# A minibinder for a Clostridium MarR/EmrR regulator

The target is a transcriptional regulator of the MarR/EmrR family from Clostridium.

Target sequence: MDNKEKEIADKLLLALNQIRKIKFHPKHVDGITHAEMMLLVCIQKSLEVEEGGVKVSQLSKRLKIASPTVTQQINSMEKNGFVERSMDLNDRRVVRVHITEKGDELLKKAEKNFWKFIEGLIEYMGNEKSEKFAELLLDLADYMNKQHNQ

Starting binder sequence: SSRALVFAVKLVRLLLPAEESYPPVMDILDAIAEEGDEEAYDEAIDLANRHYAELDEEEAEEEEQ

Predicted complex (target, then binder):
């Protein structure tokens, strides 16, 4: 084994272990679970194409989550005021889900937090290092893609 | 490619706080769906669902203490 290769491997293992241990926000304070937040984002994106509301079956299919589970999550979010249900205008047996103003504010906060985190990362590392980091991440993805028989 | 996008979900899970990860995870899933690779989509969504379920379980356990 090359001593330089071992030194590099040790640095990589240390870095990966340190990242793995980070807990950014161990608790959600907004009355919504992580799974529910993902469902809320899925509803938002589905509404961009289907303005009349999103059916539970569409969400279940898109997220690959069983319909009873999606219904349970929607019940929870409705109780907390993030979504609401209505009957389809053309078929009253069909229930459609819409996002409330409170839910929309939560989604806007999530998007703002994402860009604030990215801007903060670039500010901390500087433009040159940030660009190199993105290039190295793409190289890693390329390597891993070649190792997995796709 | 769809396989690179599956790795992107893995990287988002590792590198971003949960609160900041929802939009990029959904964007990646949409990109895979647009390519029409159902197997890659199933893998990527499974990774995302498991990740968020694990975080929810961890947070529930901490509340019991």
């Amino acid at each position: 084994m090359d001593n330089k290769e071992k030194e590099i491997a040790d640095k990589l293992l240390l870095a990966l272990n340190q990242i793995r241990k980070i807990k950014f926000h161990p608790k959600h304070v907004d009355g919504i679970t992580h799974a529910e937040m993902m469902l809320l984002v899925c509803i938002q994106k589905s509404l961009e194409v289907e303005e009349g509301g999103v059916k539970v079956s569409q969400l279940s299919k898109r997220l690959k989550i069983a319909s009873p589970t999606v219904t349970q999550q929607i019940n929870s979010m409705e109780k907390n005021g993030f979504v609401e249900r209505s009957m389809d205008l053309n078929d009253r047996r069909v229930v459609r889900v819409h996002i409330t103003e409170k839910g929309d504010e939560l989604l806007k906060k999530a998007e703002k937090n994402f860009w604030k985190f990215i801007e903060g990362l670039i500010e901390y590392m500087g433009n040159e290092k940030s660009e190199k980091f993105a290039e190295l991440l793409l190289d890693l993805a390329d390597y891993m893609n070649k190792q997995h028989n796709q | 490619s769809s396989r690179a996008l599956v790795f992107a979900v893995k990287l988002v899970r590792l590198l971003l706080p949960a609160e900041e990860s929802y939009p990029p995870v959904m964007d990646i899933l949409d990109a895979i769906a647009e390519e029409g690779d159902e197997e890659a989509y199933d893998e990527a969504i499974d990774l995302a669902n498991r990740h968020y379920a694990e975080l929810d379980e961890e947070e529930a356990e901490e509340e019991e203490q």

All structures and changes in binding described here are computed predictions, not measurements.

## Round 1: L29E

L29, in the binder's second helix, makes only glancing contact with target M38. Replacing it with glutamate is predicted to be strongly deleterious, so the starting design remains the parent, the design on which the next mutation is made.

The variant cannot be placed reliably on the target. So slight a contact hardly explains the loss; the charge may instead disturb the binder's own hydrophobic packing.

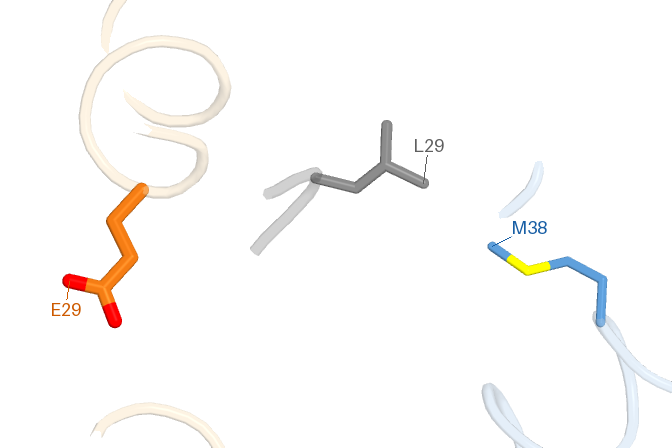
L29E beside target M38, with the variant superposed on the parent's pose, the old side chain gray, the new one orange and target residues blue. Throughout, dashed lines are the polar contacts of just the one model drawn; the description keeps to bonds found in a majority of the models.

## Round 2: D27Y

Binder D27, in the second helix, forms a salt bridge with target K45. A tyrosine here is predicted to be neutral and is not kept.

Y27 hydrogen-bonds to target E111 and W115 and rests against F114 and W115. Binder P23 also gains contacts, while binder E20 and M26 lose some. The gains probably just offset these losses and the missing salt bridge.

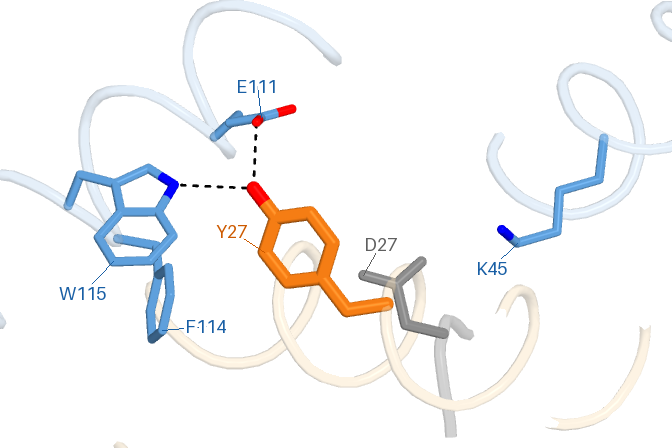
D27Y with target K45, E111, F114 and W115.

## Round 3: D42G

Glycine replaces D42, a residue of the binder's third helix that pairs with target K64. The predicted effect is neutral, and the parent stands.

G42 only grazes the lysine, and binder Y41 loses its contact with it as well. The salt bridge seems to contribute little, as is common for ion pairs that compete with water.

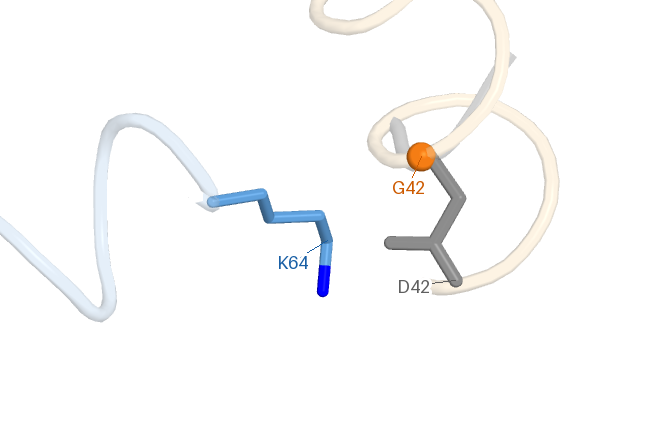
D42G beside target K64.

## Round 4: E19A

Near the start of the second helix, binder E19 lies against target H25. Trimming it to alanine is predicted to be neutral, so the glutamate stays.

A19 brushes target P26 and A110. Apparently neither the length nor the charge of the glutamate matters much here.

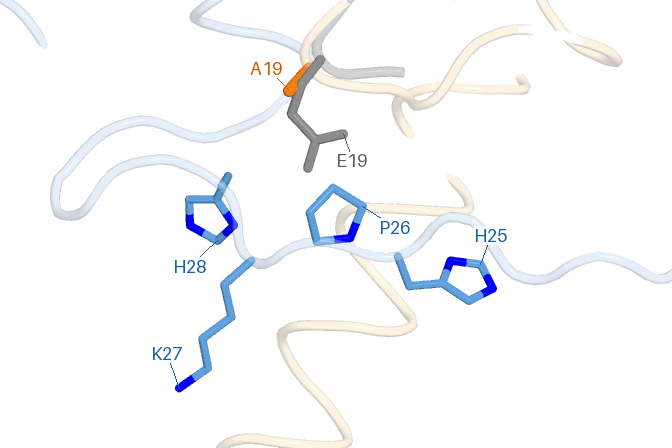
E19A with target H25, P26, K27 and H28.

## Round 5: E20D

Binder E20, next along the helix, contacts target N113, F114 and F117. Aspartate, which keeps the charge on a shorter side chain, is predicted to be neutral and is not adopted.

D20 still meets target N113 and F114 but no longer reaches F117. That this costs so little suggests that an acidic residue draws little benefit from these aromatic neighbors.

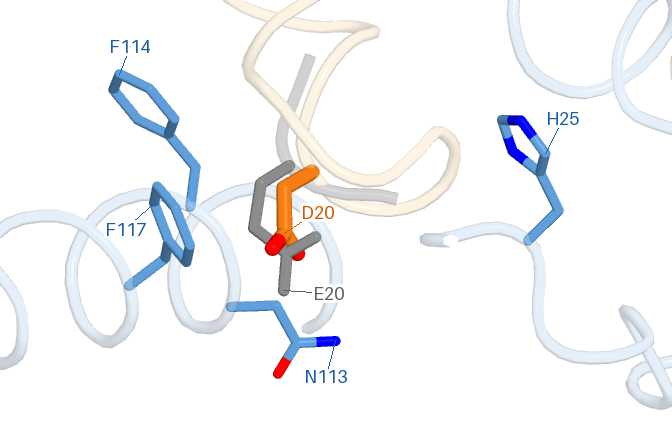
E20D with target H25, N113, F114 and F117.

## Round 6: Y52R

Y52, in the binder's third helix, sits against target H34 and M38. Its mutation to arginine is predicted to be strongly deleterious, and the tyrosine is retained.

No dependable bound arrangement emerges, so the arginine's contacts are unknown. A flat aromatic ring suits a surface of histidine and methionine, and a flexible, charged side chain probably cannot reproduce that fit.

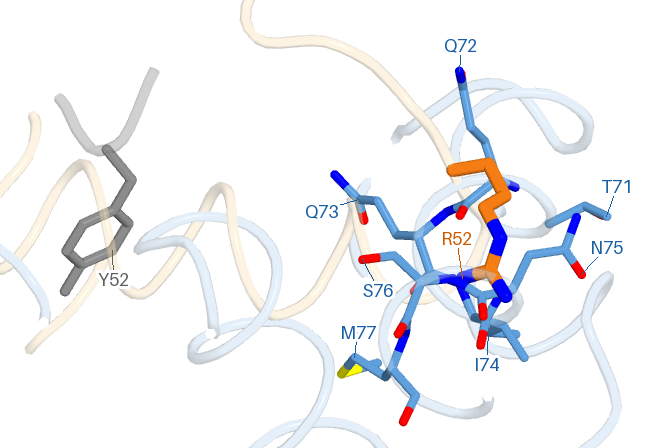
Y52R, with the variant superposed on the parent's pose and target residues T71 through M77 drawn.

## Round 7: L16I

From the loop between the binder's first two helices, L16 touches target F114 and F117. The change to isoleucine is predicted to be neutral and leaves the parent as it is.

I16 keeps the contact with target F117 and gives up F114. A hydrophobic residue of the same size seems sufficient despite its different branching.

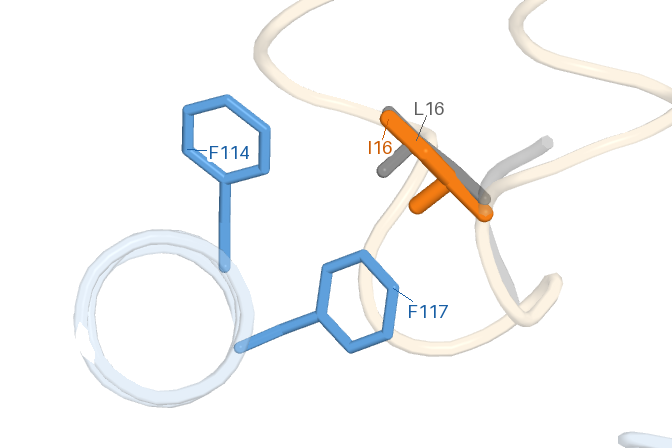
L16I with target F114 and F117.

## Round 8: R3T

Binder R3, early in the first helix, only skims target N145. Threonine in its place is predicted to be neutral and is not carried forward.

T3 lies against target M144 and H148 and hydrogen-bonds to the histidine. These added contacts bring no evident advantage, perhaps because the new hydrogen bond merely replaces one to water.

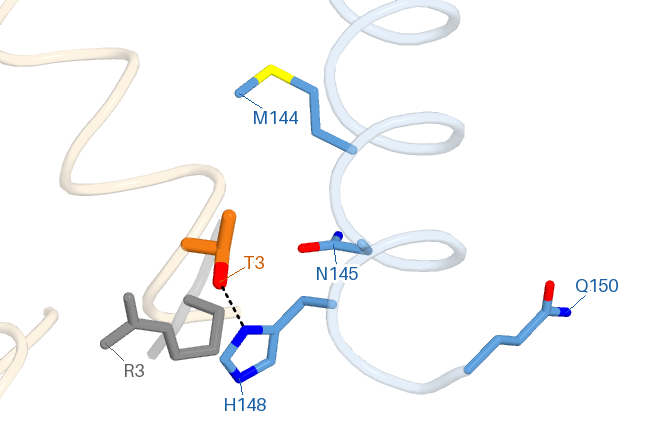
R3T with target M144, N145, H148 and Q150.

## Round 9: E20L

Leucine replaces binder E20, the second-helix glutamate beside target N113, F114 and F117. The mutation is predicted to be beneficial, and this variant becomes the parent.

L20 touches the same target residues. Elsewhere, binder Y22 gains contact with target M38, and binder E59 loses its packing against target H34. The likely explanation is a better chemical match: leucine can cover the phenylalanines without pulling a carboxylate out of water. This also fits the neutral result for aspartate, which keeps the charge.

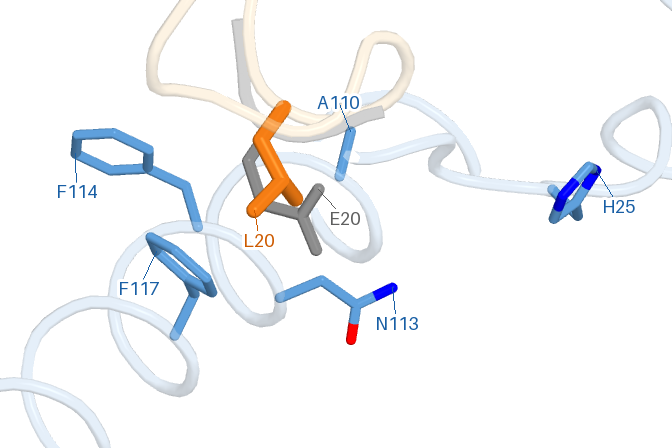
E20L with target H25, A110, N113, F114 and F117.

## Round 10: R13I

R13, in the binder's first helix, has no persistent contact with the target. Isoleucine here is predicted to be beneficial and joins E20L in the parent.

I13 has no persistent target contact either, so the contacts do not explain the gain. An effect on the binder's own packing or overall charge is possible.

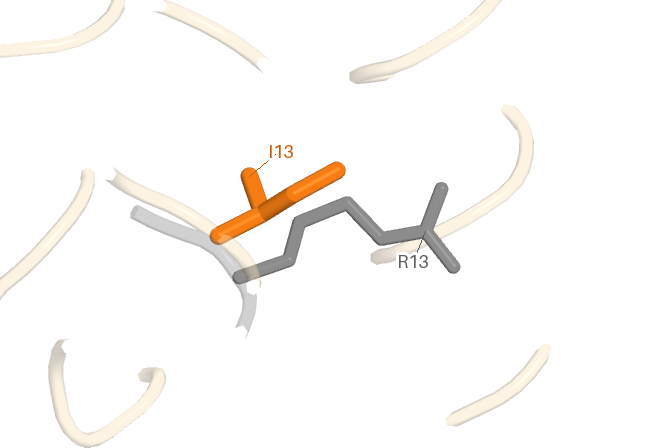
R13I, with no target residue near enough to be drawn.

## Round 11: M26F

Binder M26 extends from the second helix to target M38, V41, C42, K45 and R62. Exchanging it for phenylalanine is predicted to be neutral, and methionine stays.

F26 trades target R62 for L63 and keeps the other partners, while binder L16, Y22 and V25 lose contact with target F114, H34 and M38, respectively. The site seems to accept either hydrophobic residue, though fitting the rigid ring may loosen packing elsewhere.

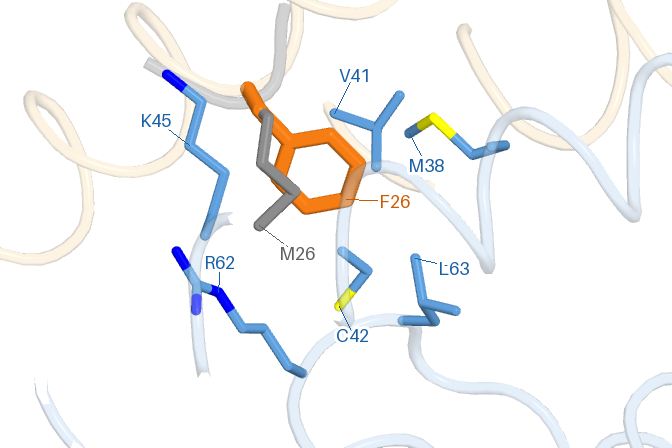
M26F with target M38, V41, C42, K45, R62 and L63.

## Round 12: D30E

Further along the second helix, binder D30 forms salt bridges with target K45 and R62. The longer glutamate is predicted to be neutral and is set aside.

E30 still pairs with target R62 but merely rests against K45, and binder M26 loses touch with R62. This basic patch appears to tolerate an acid of either length.

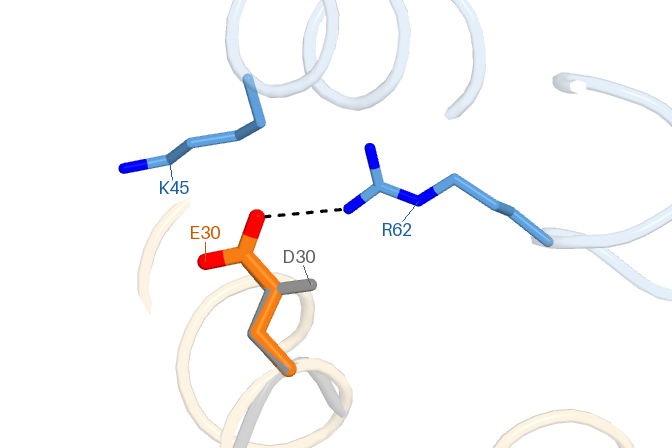
D30E with target K45 and R62.

## Round 13: E62N

Binder E62, late in the third helix, pairs with target K23 in the starting design but only brushes target K27 in the current parent. For asparagine the prediction is neutral, and the parent is unchanged.

N62 makes no lasting target contact, which suggests that the negative charge is dispensable.

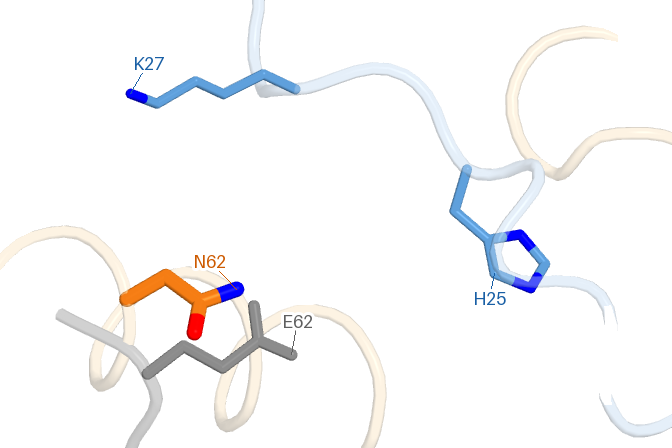
E62N with target H25 and K27.

## Round 14: E62R

Arginine now reverses the charge of binder E62, with its faint contact to target K27. This too is predicted to be neutral and is not kept.

The arginine just reaches target H25. Binder S1 swaps its hydrogen bond to target N145 for contact with H148, and binder L16 loses target F114. With acidic, uncharged and basic residues faring alike, binder position 62 is probably peripheral.

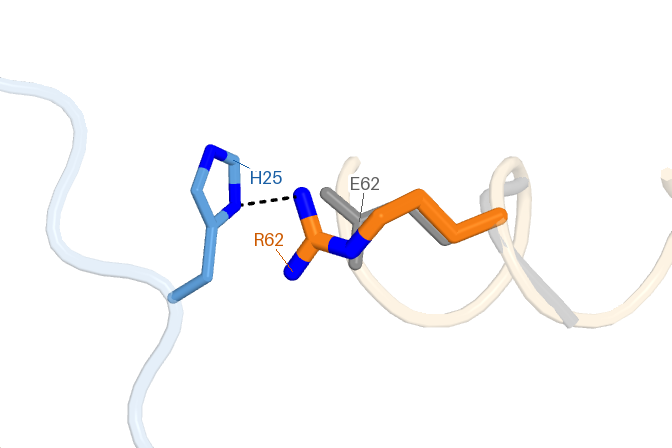
E62R beside target H25, with the parent binder superposed on the variant's pose.

## Round 15: D27T

Threonine replaces binder D27, the second-helix partner of target K45. The mutation is predicted to be neutral, so aspartate remains.

T27 makes a hydrogen bond to the same lysine in place of the salt bridge. Taken with the tyrosine variant, this implies that the position can do without a charge when other contacts are available.

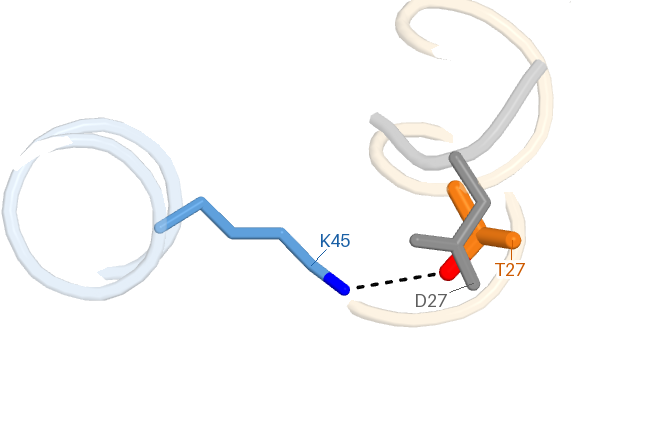
D27T beside target K45.

## Round 16: A4N

Binder A4, in the first helix, has marginal contact with target N145. Asparagine at this position is predicted to be neutral and is not adopted.

N4 hydrogen-bonds to target N145, while binder S1 loses its own bond to that residue. The interaction seems to have moved with no net gain.

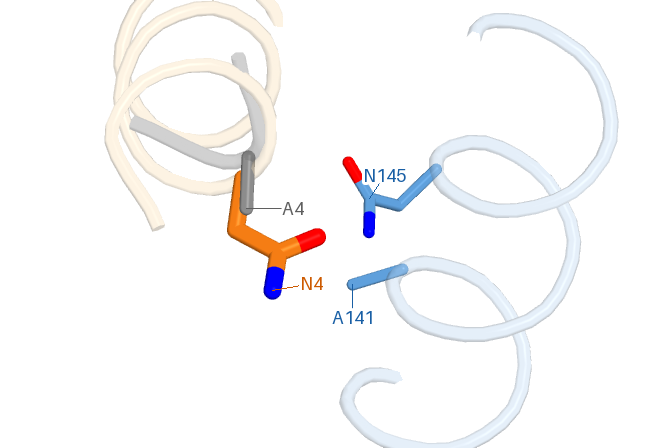
A4N with target A141 and N145.

## Round 17: P23F

P23, in the binder's second helix, makes only light contact with target V41. Phenylalanine is predicted to be beneficial here and is carried forward.

F23 settles against target V41, L107, A110 and E111. Binder P17, Y22 and V25 lose contact with target F117, V41 and M38, respectively, but the ring probably more than compensates by covering a largely nonpolar patch that proline leaves open. Removing a proline from the helix may also help.

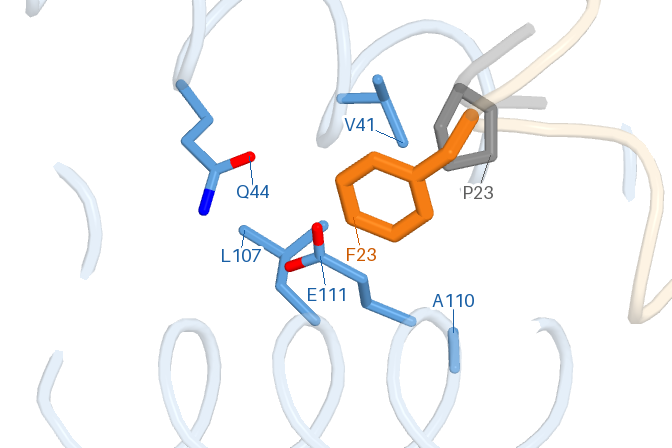
P23F with target V41, Q44, L107, A110 and E111.

## The design with R13I, E20L and P23F

The best design overall combines these three mutations. Together they are predicted to be strongly beneficial relative to the start, and the interface is modelled with confidence.

Final binder sequence: SSRALVFAVKLVILLLPAELSYFPVMDILDAIAEEGDEEAYDEAIDLANRHYAELDEEEAEEEEQ

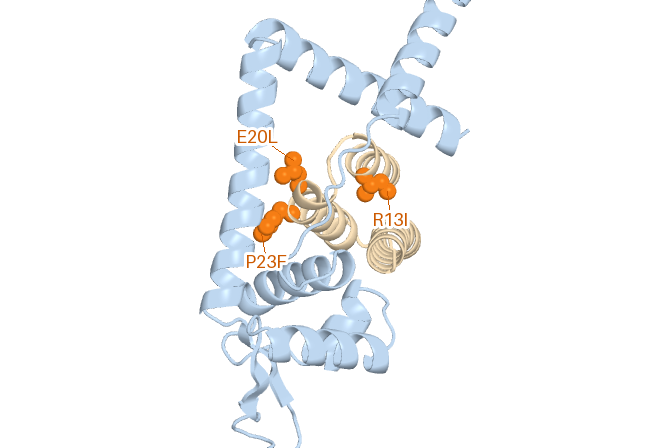
The final complex, with the target pale blue, the binder pale orange and the side chains from R13I, E20L and P23F as orange spheres.

## What the target wants from a binder

The predictions favor hydrophobic side chains on the target's nonpolar surfaces: leucine over an acid at binder position 20, facing target F114 and F117, and phenylalanine over proline at binder position 23, facing target V41, L107 and A110. Binder positions 16 and 26 extend this packing, and each tolerates the hydrophobic alternative tried. Isoleucine is also favored over arginine at binder position 13, for reasons the contacts do not reveal.

Binder Y22 and Y52 cover target H34 and M38 with aromatic rings, and an acid at binder position 30 complements target K45 and R62. Binder Y41, N49 and D56 hydrogen-bond to the target's backbone, though their importance is untested. The substitutions tried at binder positions 3, 4, 19, 27, 42 and 62 make little predicted difference, even when they add a hydrogen bond or remove a salt bridge.

The predictions most clearly disfavor the charged replacements near target M38, glutamate for binder L29 and arginine for binder Y52. They favor keeping the first position aliphatic and the second aromatic.